Side-chain replacements in an antibody Fv against a DUF4279 domain-containing protein

The target is a DUF4279 domain-containing protein: MSMTSYIGLNVELPVREYEEESREKTLYIGQSFSDQGSLEEIQETKFPEKYVYEVTFDWWGLELSQYQDEEMYEENKQALHLLCDQMDAYLRPGEYFYLYTCWIGDESNLIEGEISLPLKDWYREGMELREQTLIRFVKNES

The starting Fv, with heavy (HC) and light (LC) chains each numbered sequentially: VH: QVQLVQSGAEVKKPGASVKVSCKAFGYTSKRYFIHWVRQAPGQGLEWVGWIFPGFNMANYAQKFQGRVTMTRDTSISTAYMELSRLRSDDTAVYYCARDDPRYRLVDIWGQGTMVTVSS VL: DIQMTQSPSSVSASVGDRVTIACRASESVSSYLNWYQQRPGKAPQLLIYAASTLQSGVPSRFSGSGSGTDFTLTINSLQPEDFATYYCQQLLGKSSTFGGGTKLEIK

The predicted pose of the binder on its target:
């Protein structure tokens, strides 16, 4: 049982191999967690973008929910900040990436919501970023 | 060592409720699912549901919707399953089992708790 | 709920035989399928996860194959300790289902 996240963008990212025995909480970006069918379904139904990756922090999808306990919420918030910081290095001003989080096996479900956020300063205290929401993070013009 | 230790055997009358505990040792329980699985005498394994302690979130098999409640107390690393409106065909051994979502491997099982429902 | 149909329900075999147990899902479960061994009076023990990956400490005579809807557990060269009941379990999405079990008996 697990929840995972997907990102879609038009910039190819460097993908590292998974290392099973890390003791530290880490952000993972890759294409090998889910089966190939799940990635293809997300690309066909959620993202028009050229590159799709699976993203997890400590093997979990990047959701912010009021149902999470405080520690889980803060960890996922930290993971989202890490993701946005990494994407900032690869995106040019005006570019964006999509984020979509769902339970594994629910990839074919309809999108429940769409939102757009700035790549920087996206967080508001007590914010929810729920599963089955298509989120676009946009790098502001500079 | 990693292990799950369950509460002791229960004898109940039809219409009562039972609450079984499952205490985790040797790992951080918030990031692992706890499944509840039962087995009636001479029968196969039947999935009852899971709880994810980190979100205090649970999901139940359709058969048990409305009769089962799964909860947890993270301060003592313990998960609970409560089954209400008991009937004789709820007589079974009830297992808890840890699910590691990184690999979806259900590798650590509790010793089982016998629940007997007799009139 | 996804239905898991396991066959045969029982099989008689001799030490040294090769045994194959099948599990079929009512809809695709991808590779999210585990196999368990259960001896009488004991909790189940994980043999195989992700359809084909052996759990640590499981003898190499056990193997799993398949994806989607059709899965197979194979035991090559049966040993006396292999006479037990075997279950498949699907773990796709938010729910789970066990197969009905296969009892492996000595001939």
């Amino acid at each position: 049982m697990s929840m995972t996240s997907y990102i879609g963008l038009n910039v190819e990212l460097p993908v590292r191999e998974y290392e099973e025995e890390s003791r530290e909480k880490t952000l993972y970006i890759g294409q090998s967690f889910s089966d190939q069918g799940s990635l293809e379904e997300i690309q066909e139904t959620k993202f028009p973008e050229k590159y799709v990756y699976e993203v997890t922090f400590d093997w979990w999808g990047l959701e912010l929910s009021q149902y999470q306990d405080e520690e889980m919420y803060e960890e996922n918030k930290q993971a989202l900040h890490l993701l946005c910081d990494q994407m900032d290095a690869y995106l040019r001003p005006g570019e964006y990436f999509y984020l979509y989080t769902c339970w594994i096996g629910d990839e074919s479900n309809l999108i429940e919501g769409e939102i757009s956020l700035p790549l920087k300063d996206w967080y508001r205290e007590g914010m929810e970023l729920r599963e089955q929401t298509l989120i676009r993070f946009v790098k502001n013009e500079s | 060592q990693v292990q799950l230790v369950q509460s002791g055997a229960e004898v109940k009358k039809p219409g009562a409720s039972v609450k079984v505990s499952c205490k985790a040792f040797g790992y951080t329980s918030k990031r692992y699912f706890i499944h509840w699985v039962r087995q009636a005498p001479g029968q196969g394994l039947e999935w009852v549901g899971w709880i994810f302690p980190g979100f205090n979130m649970a999901n139940y098999a359709q058969k048990f919707q409305g009769r089962v409640t799964m909860t947890r107390d993270t301060s003592i690393s313990t998960a609970y399953m409560e089954l209400s409106r008991l009937r004789s065909d709820d007589t079974a051994v009830y297992y808890c089992a840890r699910d590691d979502p990184r690999y979806r491997l259900v590798d650590i099982w509790g010793q089982g708790t016998m629940v007997t429902v007799s009139s | 709920d996804i239905q898991m149909t396991q066959s045969p329900s029982s099989v008689s075999a001799s030490v040294g035989d090769r045994v194959t147990i099948a599990c079929r899902a009512s809809e695709s479960v991808s590779s999210y399928l585990n196999w368990y061994q259960q001896r009488p009076g004991k909790a189940p023990q994980l043999l195989i996860y992700a359809a084909s990956t052996l759990q640590s400490g499981v003898p190499s005579r056990f193997s799993g194959s398949g994806s989607g809807t059709d899965f197979t557990l194979t035991i090559n060269s049966l040993q006396p300790e292999d006479f037990a009941t075997y279950y498949c379990q699907q773990l796709l999405g938010k729910s789970s289902t066990f197969g009905g079990g296969t009892k492996l008996e000595i001939k």

All structures and outcomes described here are computed predictions, and none comes from an experiment.

The first design, HC Phe33Arg in CDR-H1, is disfavored by the calculation. The original ring lies against target Met1, Trp60 and Trp103. Arginine cannot be placed reliably, but its charge probably suits this nonpolar patch poorly.

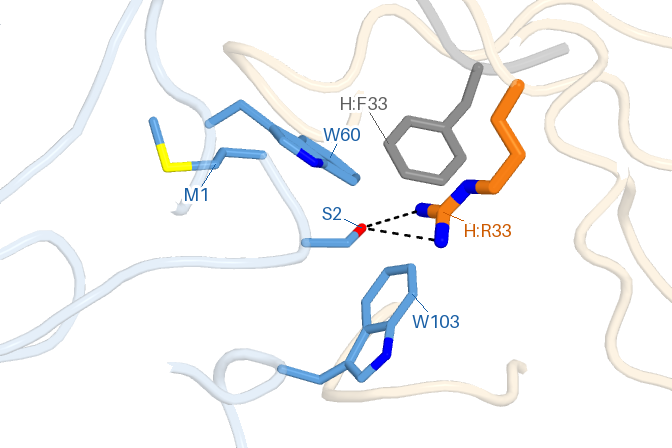
HC Phe33Arg near target Met1, Trp60 and Trp103, with the old side chain gray, the new one orange and target residues blue. Dashes in these pictures mark polar contacts in a single prediction; the description keeps to bonds found in a majority of the models.

HC Gly54Ser/Pro101Trp is strongly favored over the start. Both original residues only graze the target. In CDR-H2, Ser54 now forms a backbone hydrogen bond with target Asp69, while in CDR-H3 Trp101 meets target Trp60. Either could explain the gain, which comes despite lost HC packing around target Met1. This becomes the best design so far, the basis for further replacements and comparisons.

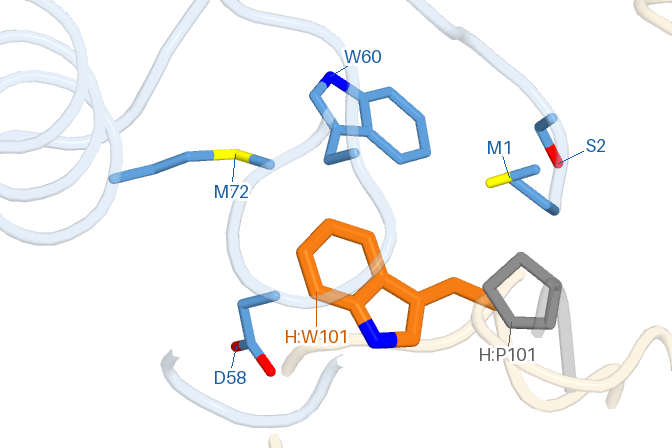
HC Pro101Trp with target Met1, Ser2 and Trp60.

The calculation strongly disfavors HC Phe33Tyr/LC Lys94Glu. HC Phe33 touches target Ser2, Trp60 and Trp103, and LC Lys94, in CDR-L3, forms salt bridges with target Asp106 and Glu131. Neither new side chain has a dependable modelled position. Repulsion between glutamate and those acids is plausible, although the tyrosine may also contribute.

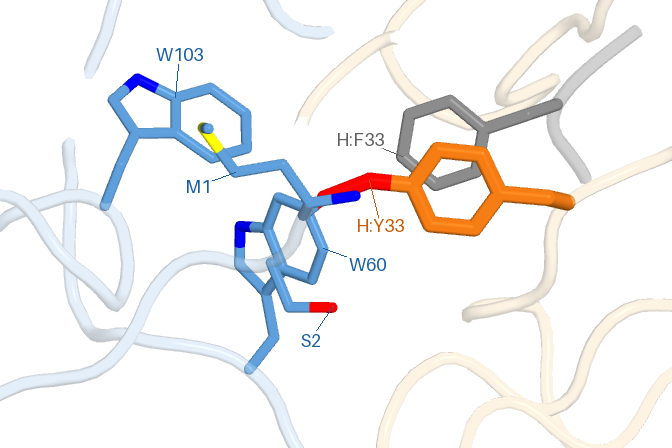
HC Phe33Tyr with target Ser2, Trp60 and Trp103.

LC Leu92Ala, in CDR-L3, is disfavored. Leucine rests on target Ile104 and Gly105, which alanine scarcely reaches. Other residues regain packing with target Met1, but HC Arg102 loses its backbone hydrogen bond there. In this setting the losses appear to outweigh the gains.

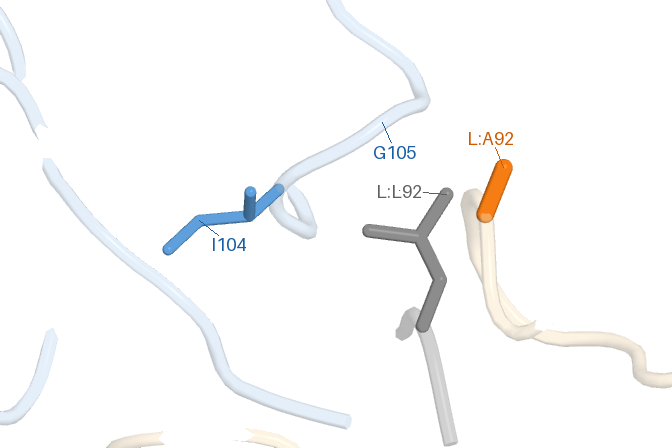
LC Leu92Ala beside target Ile104 and Gly105.

HC Arg104Ile, in CDR-H3, is also disfavored by the calculation. Arginine hydrogen-bonds to target Ser2, whereas isoleucine only brushes target Met1. A polar contact seems to be surrendered for little nonpolar burial.

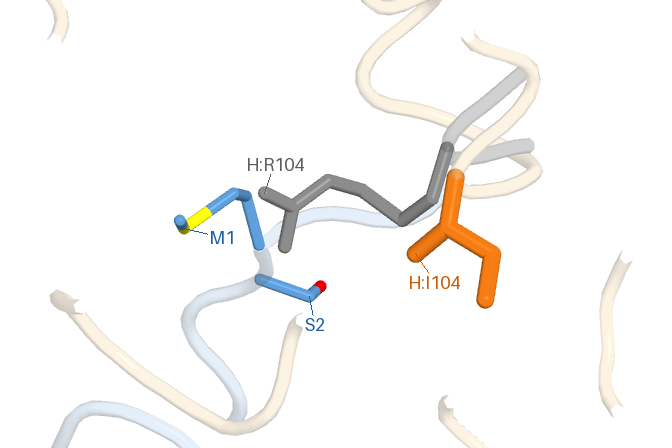
HC Arg104Ile beside target Met1 and Ser2.

The calculation strongly favors HC Phe55Met/Trp101Pro/Arg104Ile, which becomes the best design so far. In CDR-H2, Met55 keeps the ring's contacts with target Gln68 and Met72 and exchanges target Trp60 for Tyr67. The restored HC Pro101 still touches target Trp60 and adds packing and a backbone hydrogen bond with target Ser2. HC Phe33, His35 and Trp50 close around target Met1 again.

HC Ile104 now nestles against target Met1, Ser2, Phe33 and Ile104. Since it was disfavored alongside HC Trp101, proline may position the loop so that isoleucine can reach this surface. The share of each replacement remains unresolved.

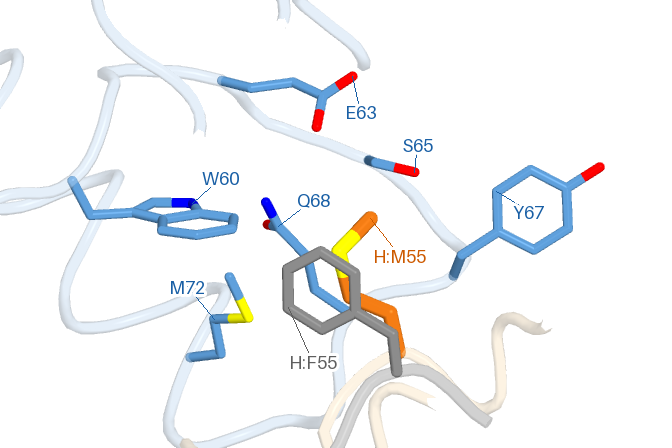
HC Phe55Met with target Trp60, Tyr67, Gln68 and Met72.

HC Met55His is disfavored. Histidine keeps the contacts with target Tyr67, Gln68 and Met72 and even hydrogen-bonds to Gln68, while HC Tyr103 leaves target Trp59. The new bond may not repay the cost of burying a polar ring.

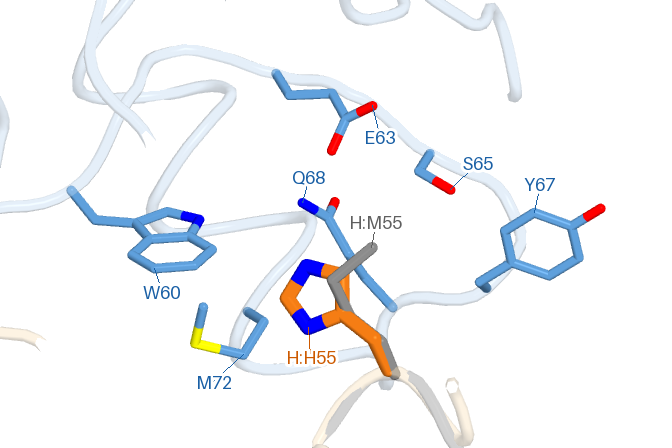
HC Met55His with target Tyr67, Gln68 and Met72.

The combination HC Ser54Asn/Met55Tyr with LC Lys94Met is strongly disfavored by the calculation. HC Asn54 retains the backbone bond to target Asp69 and reaches target Met72, and HC Tyr55 adds hydrogen bonds to target Trp60, Glu63 and Gln68. LC Met94 still touches target Trp103, though HC Met57 no longer does. These mostly richer contacts do not explain the result; removing a positive charge near target acids is one possible cause.

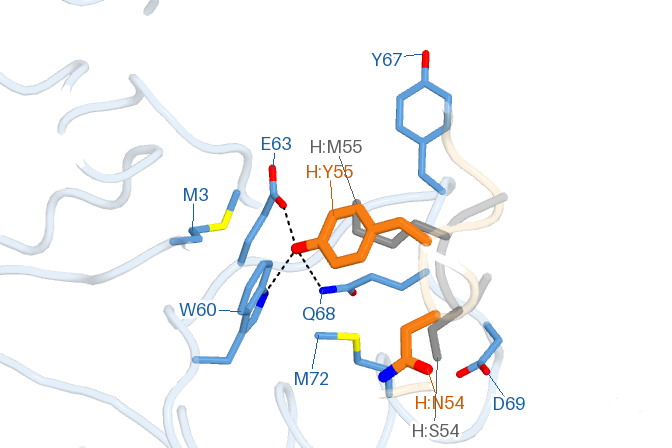
HC Ser54Asn/Met55Tyr with target Trp60, Glu63, Gln68, Asp69 and Met72.

HC His35Val/LC Lys94Tyr is strongly disfavored too. In CDR-H1, valine falls almost out of reach of target Met1, which histidine contacted, and HC Ile104 and LC Leu91 also lose their packing there. LC Tyr94 lies against target Asp106 instead of Trp103. Both an opened methionine pocket and the missing lysine could contribute.

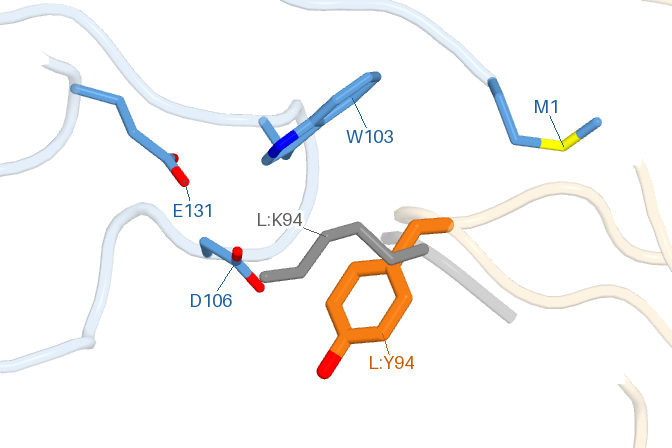
LC Lys94Tyr with target Trp103, Asp106 and Glu131.

For HC Ser54Tyr/Arg102Tyr with LC Tyr32Leu, the result is again a strongly disfavored design. HC Tyr54 adds a hydrogen bond to target Glu75, and HC Tyr102 stays on target Trp59 while reaching target Glu20 and Arg23. In CDR-L1, however, Leu32 loses tyrosine's hydrogen bond to the target Phe33 backbone and most of its contact with target Ile104. HC Arg31 and Phe52 also leave target Met72. These losses may dominate, but no single replacement can be blamed.

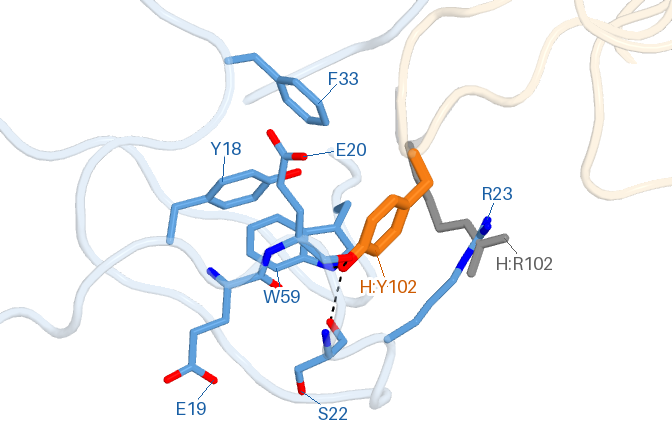
HC Arg102Tyr with target Glu20, Arg23 and Trp59.

The calculation disfavors HC Asp99Phe in CDR-H3. Aspartate hydrogen-bonds to the backbone of target Met1. Phenylalanine offers nonpolar contact instead, and HC Ile104 loses its packing with that methionine. The start of the target chain seems to need a polar partner here.

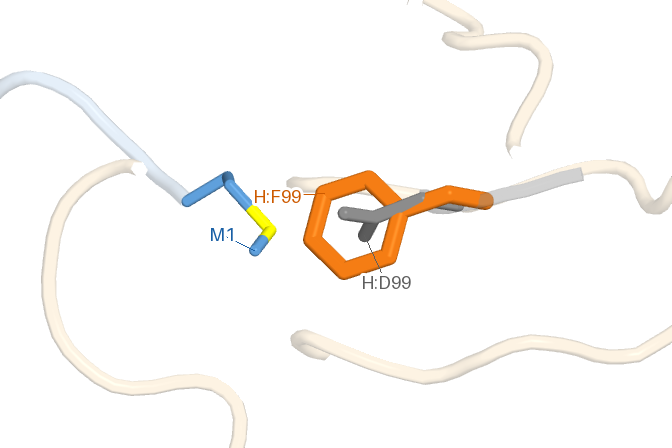
HC Asp99Phe beside target Met1.

LC Leu91Met/Gly93Asp, in CDR-L3, is neither favored nor disfavored and is not kept. Methionine covers target Met1 much as leucine does. Aspartate loses glycine's backbone hydrogen bond with target Ile104, while LC Lys94 gains a salt bridge to target Asp106, so the effects may cancel.

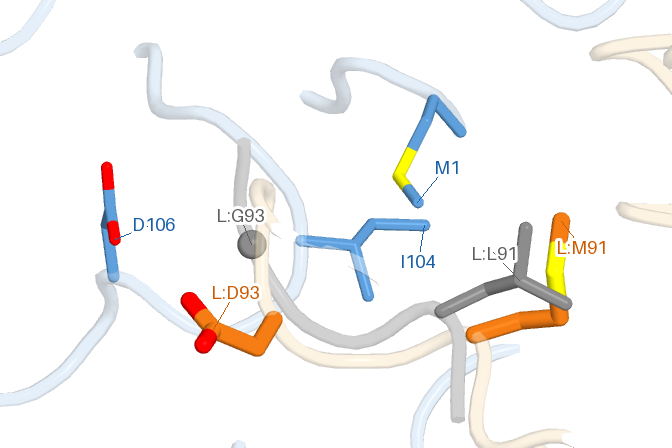
LC Leu91Met/Gly93Asp with target Met1, Ile104 and Asp106.

LC Leu92Ala, now made alongside HC Met55, Pro101 and Ile104, is favored by the calculation and gives the best design so far. Here leucine rests only on target Gly105, having earlier covered target Ile104 as well, so shortening it may cost less. Alanine makes only glancing contacts, HC Met57 shifts from target Trp103 to Tyr67, and HC Lys30 loses its salt bridge to target Glu71. The contacts do not clearly explain the gain, but the reversal shows how much a replacement depends on its background.

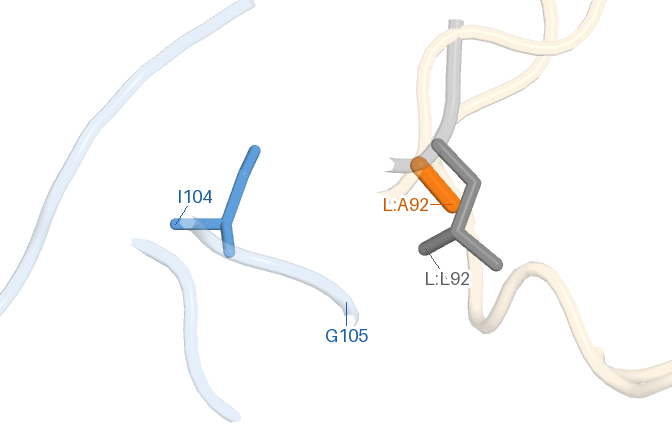
LC Leu92Ala beside target Ile104 and Gly105.

LC Lys94Leu is disfavored. Leucine preserves the contact with target Trp103 but cannot form lysine's salt bridge to target Glu131, and HC Ile104 and LC Tyr32 lose interactions with target Phe33. Lysine probably suits this site because it offers both a hydrocarbon stem for the ring and a charged tip for the acid.

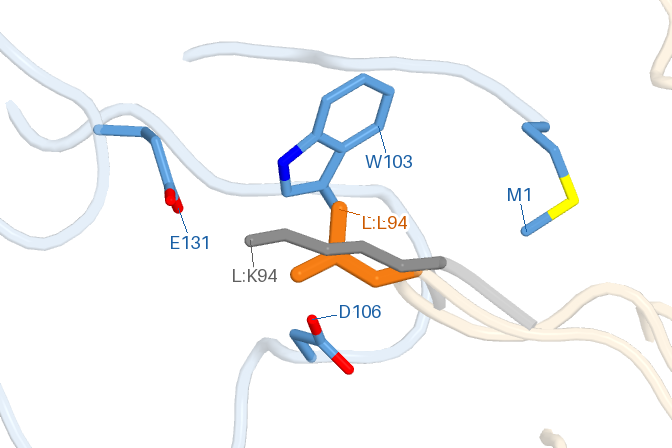
LC Lys94Leu with target Trp103, Asp106 and Glu131.

The calculation also disfavors HC Ser54Gly/Met55Tyr/Pro101Leu. Glycine keeps the backbone bond to target Asp69, and tyrosine hydrogen-bonds to target Trp60, Glu63 and Gln68. Leucine still touches target Trp60 but gives up proline's packing and hydrogen bond with target Ser2, while HC Trp50 leaves target Met1. A poorer fit around the target's first residues is a plausible cause.

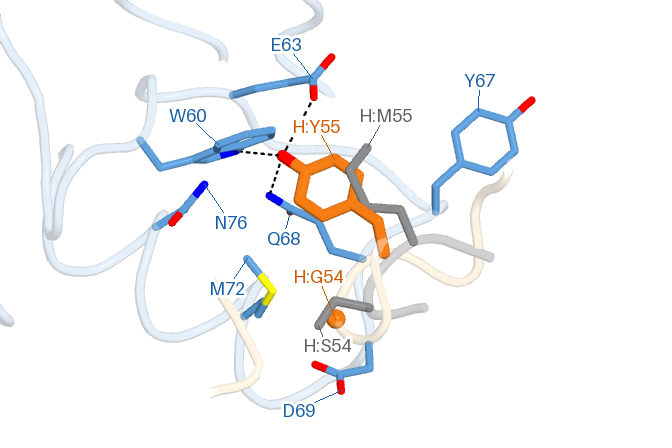
HC Ser54Gly/Met55Tyr with target Trp60, Glu63, Gln68 and Asp69.

HC Met55Tyr alone comes out about level in the calculation, and methionine stays. Tyrosine keeps methionine's contacts and adds hydrogen bonds to target Trp60, Glu63 and Gln68, perhaps offset by the cost of shedding water and by HC Phe52 leaving target Met72. This suggests that the earlier Tyr55 combinations suffered from their other replacements.

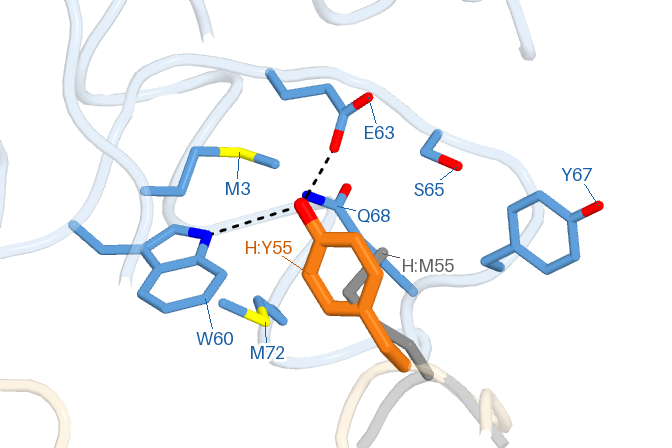
HC Met55Tyr with target Trp60, Glu63, Tyr67, Gln68 and Met72.

The calculation is essentially indifferent to LC Tyr32Phe, so tyrosine is retained. The hydrogen bond to the target Phe33 backbone disappears, but the ring still lies against target Phe33 and Ile104. The ring therefore seems more important than its hydroxyl.

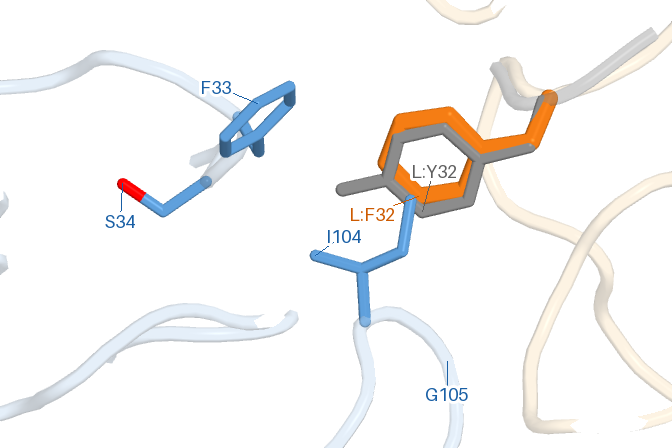
LC Tyr32Phe beside target Phe33 and Ile104.

The best design overall carries HC Gly54Ser/Phe55Met/Arg104Ile and LC Leu92Ala. It is strongly favored over the start, and its interface is predicted with confidence.

Its sequence is: VH: QVQLVQSGAEVKKPGASVKVSCKAFGYTSKRYFIHWVRQAPGQGLEWVGWIFPSMNMANYAQKFQGRVTMTRDTSISTAYMELSRLRSDDTAVYYCARDDPRYILVDIWGQGTMVTVSS VL: DIQMTQSPSSVSASVGDRVTIACRASESVSSYLNWYQQRPGKAPQLLIYAASTLQSGVPSRFSGSGSGTDFTLTINSLQPEDFATYYCQQLAGKSSTFGGGTKLEIK

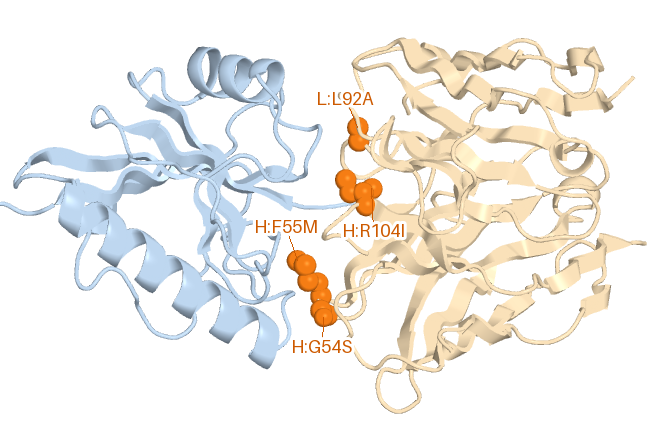
The whole final complex, with the target pale blue, the binder pale orange and side chains that differ from the start as orange spheres.

Against this target, the predictions favor a binder that encloses target Met1 with HC Phe33, His35, Trp50 and Ile104 and LC Leu91, while HC Asp99 hydrogen-bonds to its backbone. Isoleucine at HC 104 fits well in designs with HC Pro101, which contacts target Ser2 and Trp60. Beside target Tyr67, Gln68 and Met72, methionine or tyrosine serves at HC 55, with the HC Ser54 backbone meeting target Asp69. The light chain is best served by lysine at 94, between target Trp103 and nearby acids, and probably by an aromatic ring at 32. Alanine at LC 92 is favored only in the later heavy-chain setting.

The predictions argue against arginine at HC 33, histidine at HC 55, phenylalanine at HC 99 and loss of the positive charge at LC 94. Extra hydrogen bonds alone are no reason to expect tighter binding.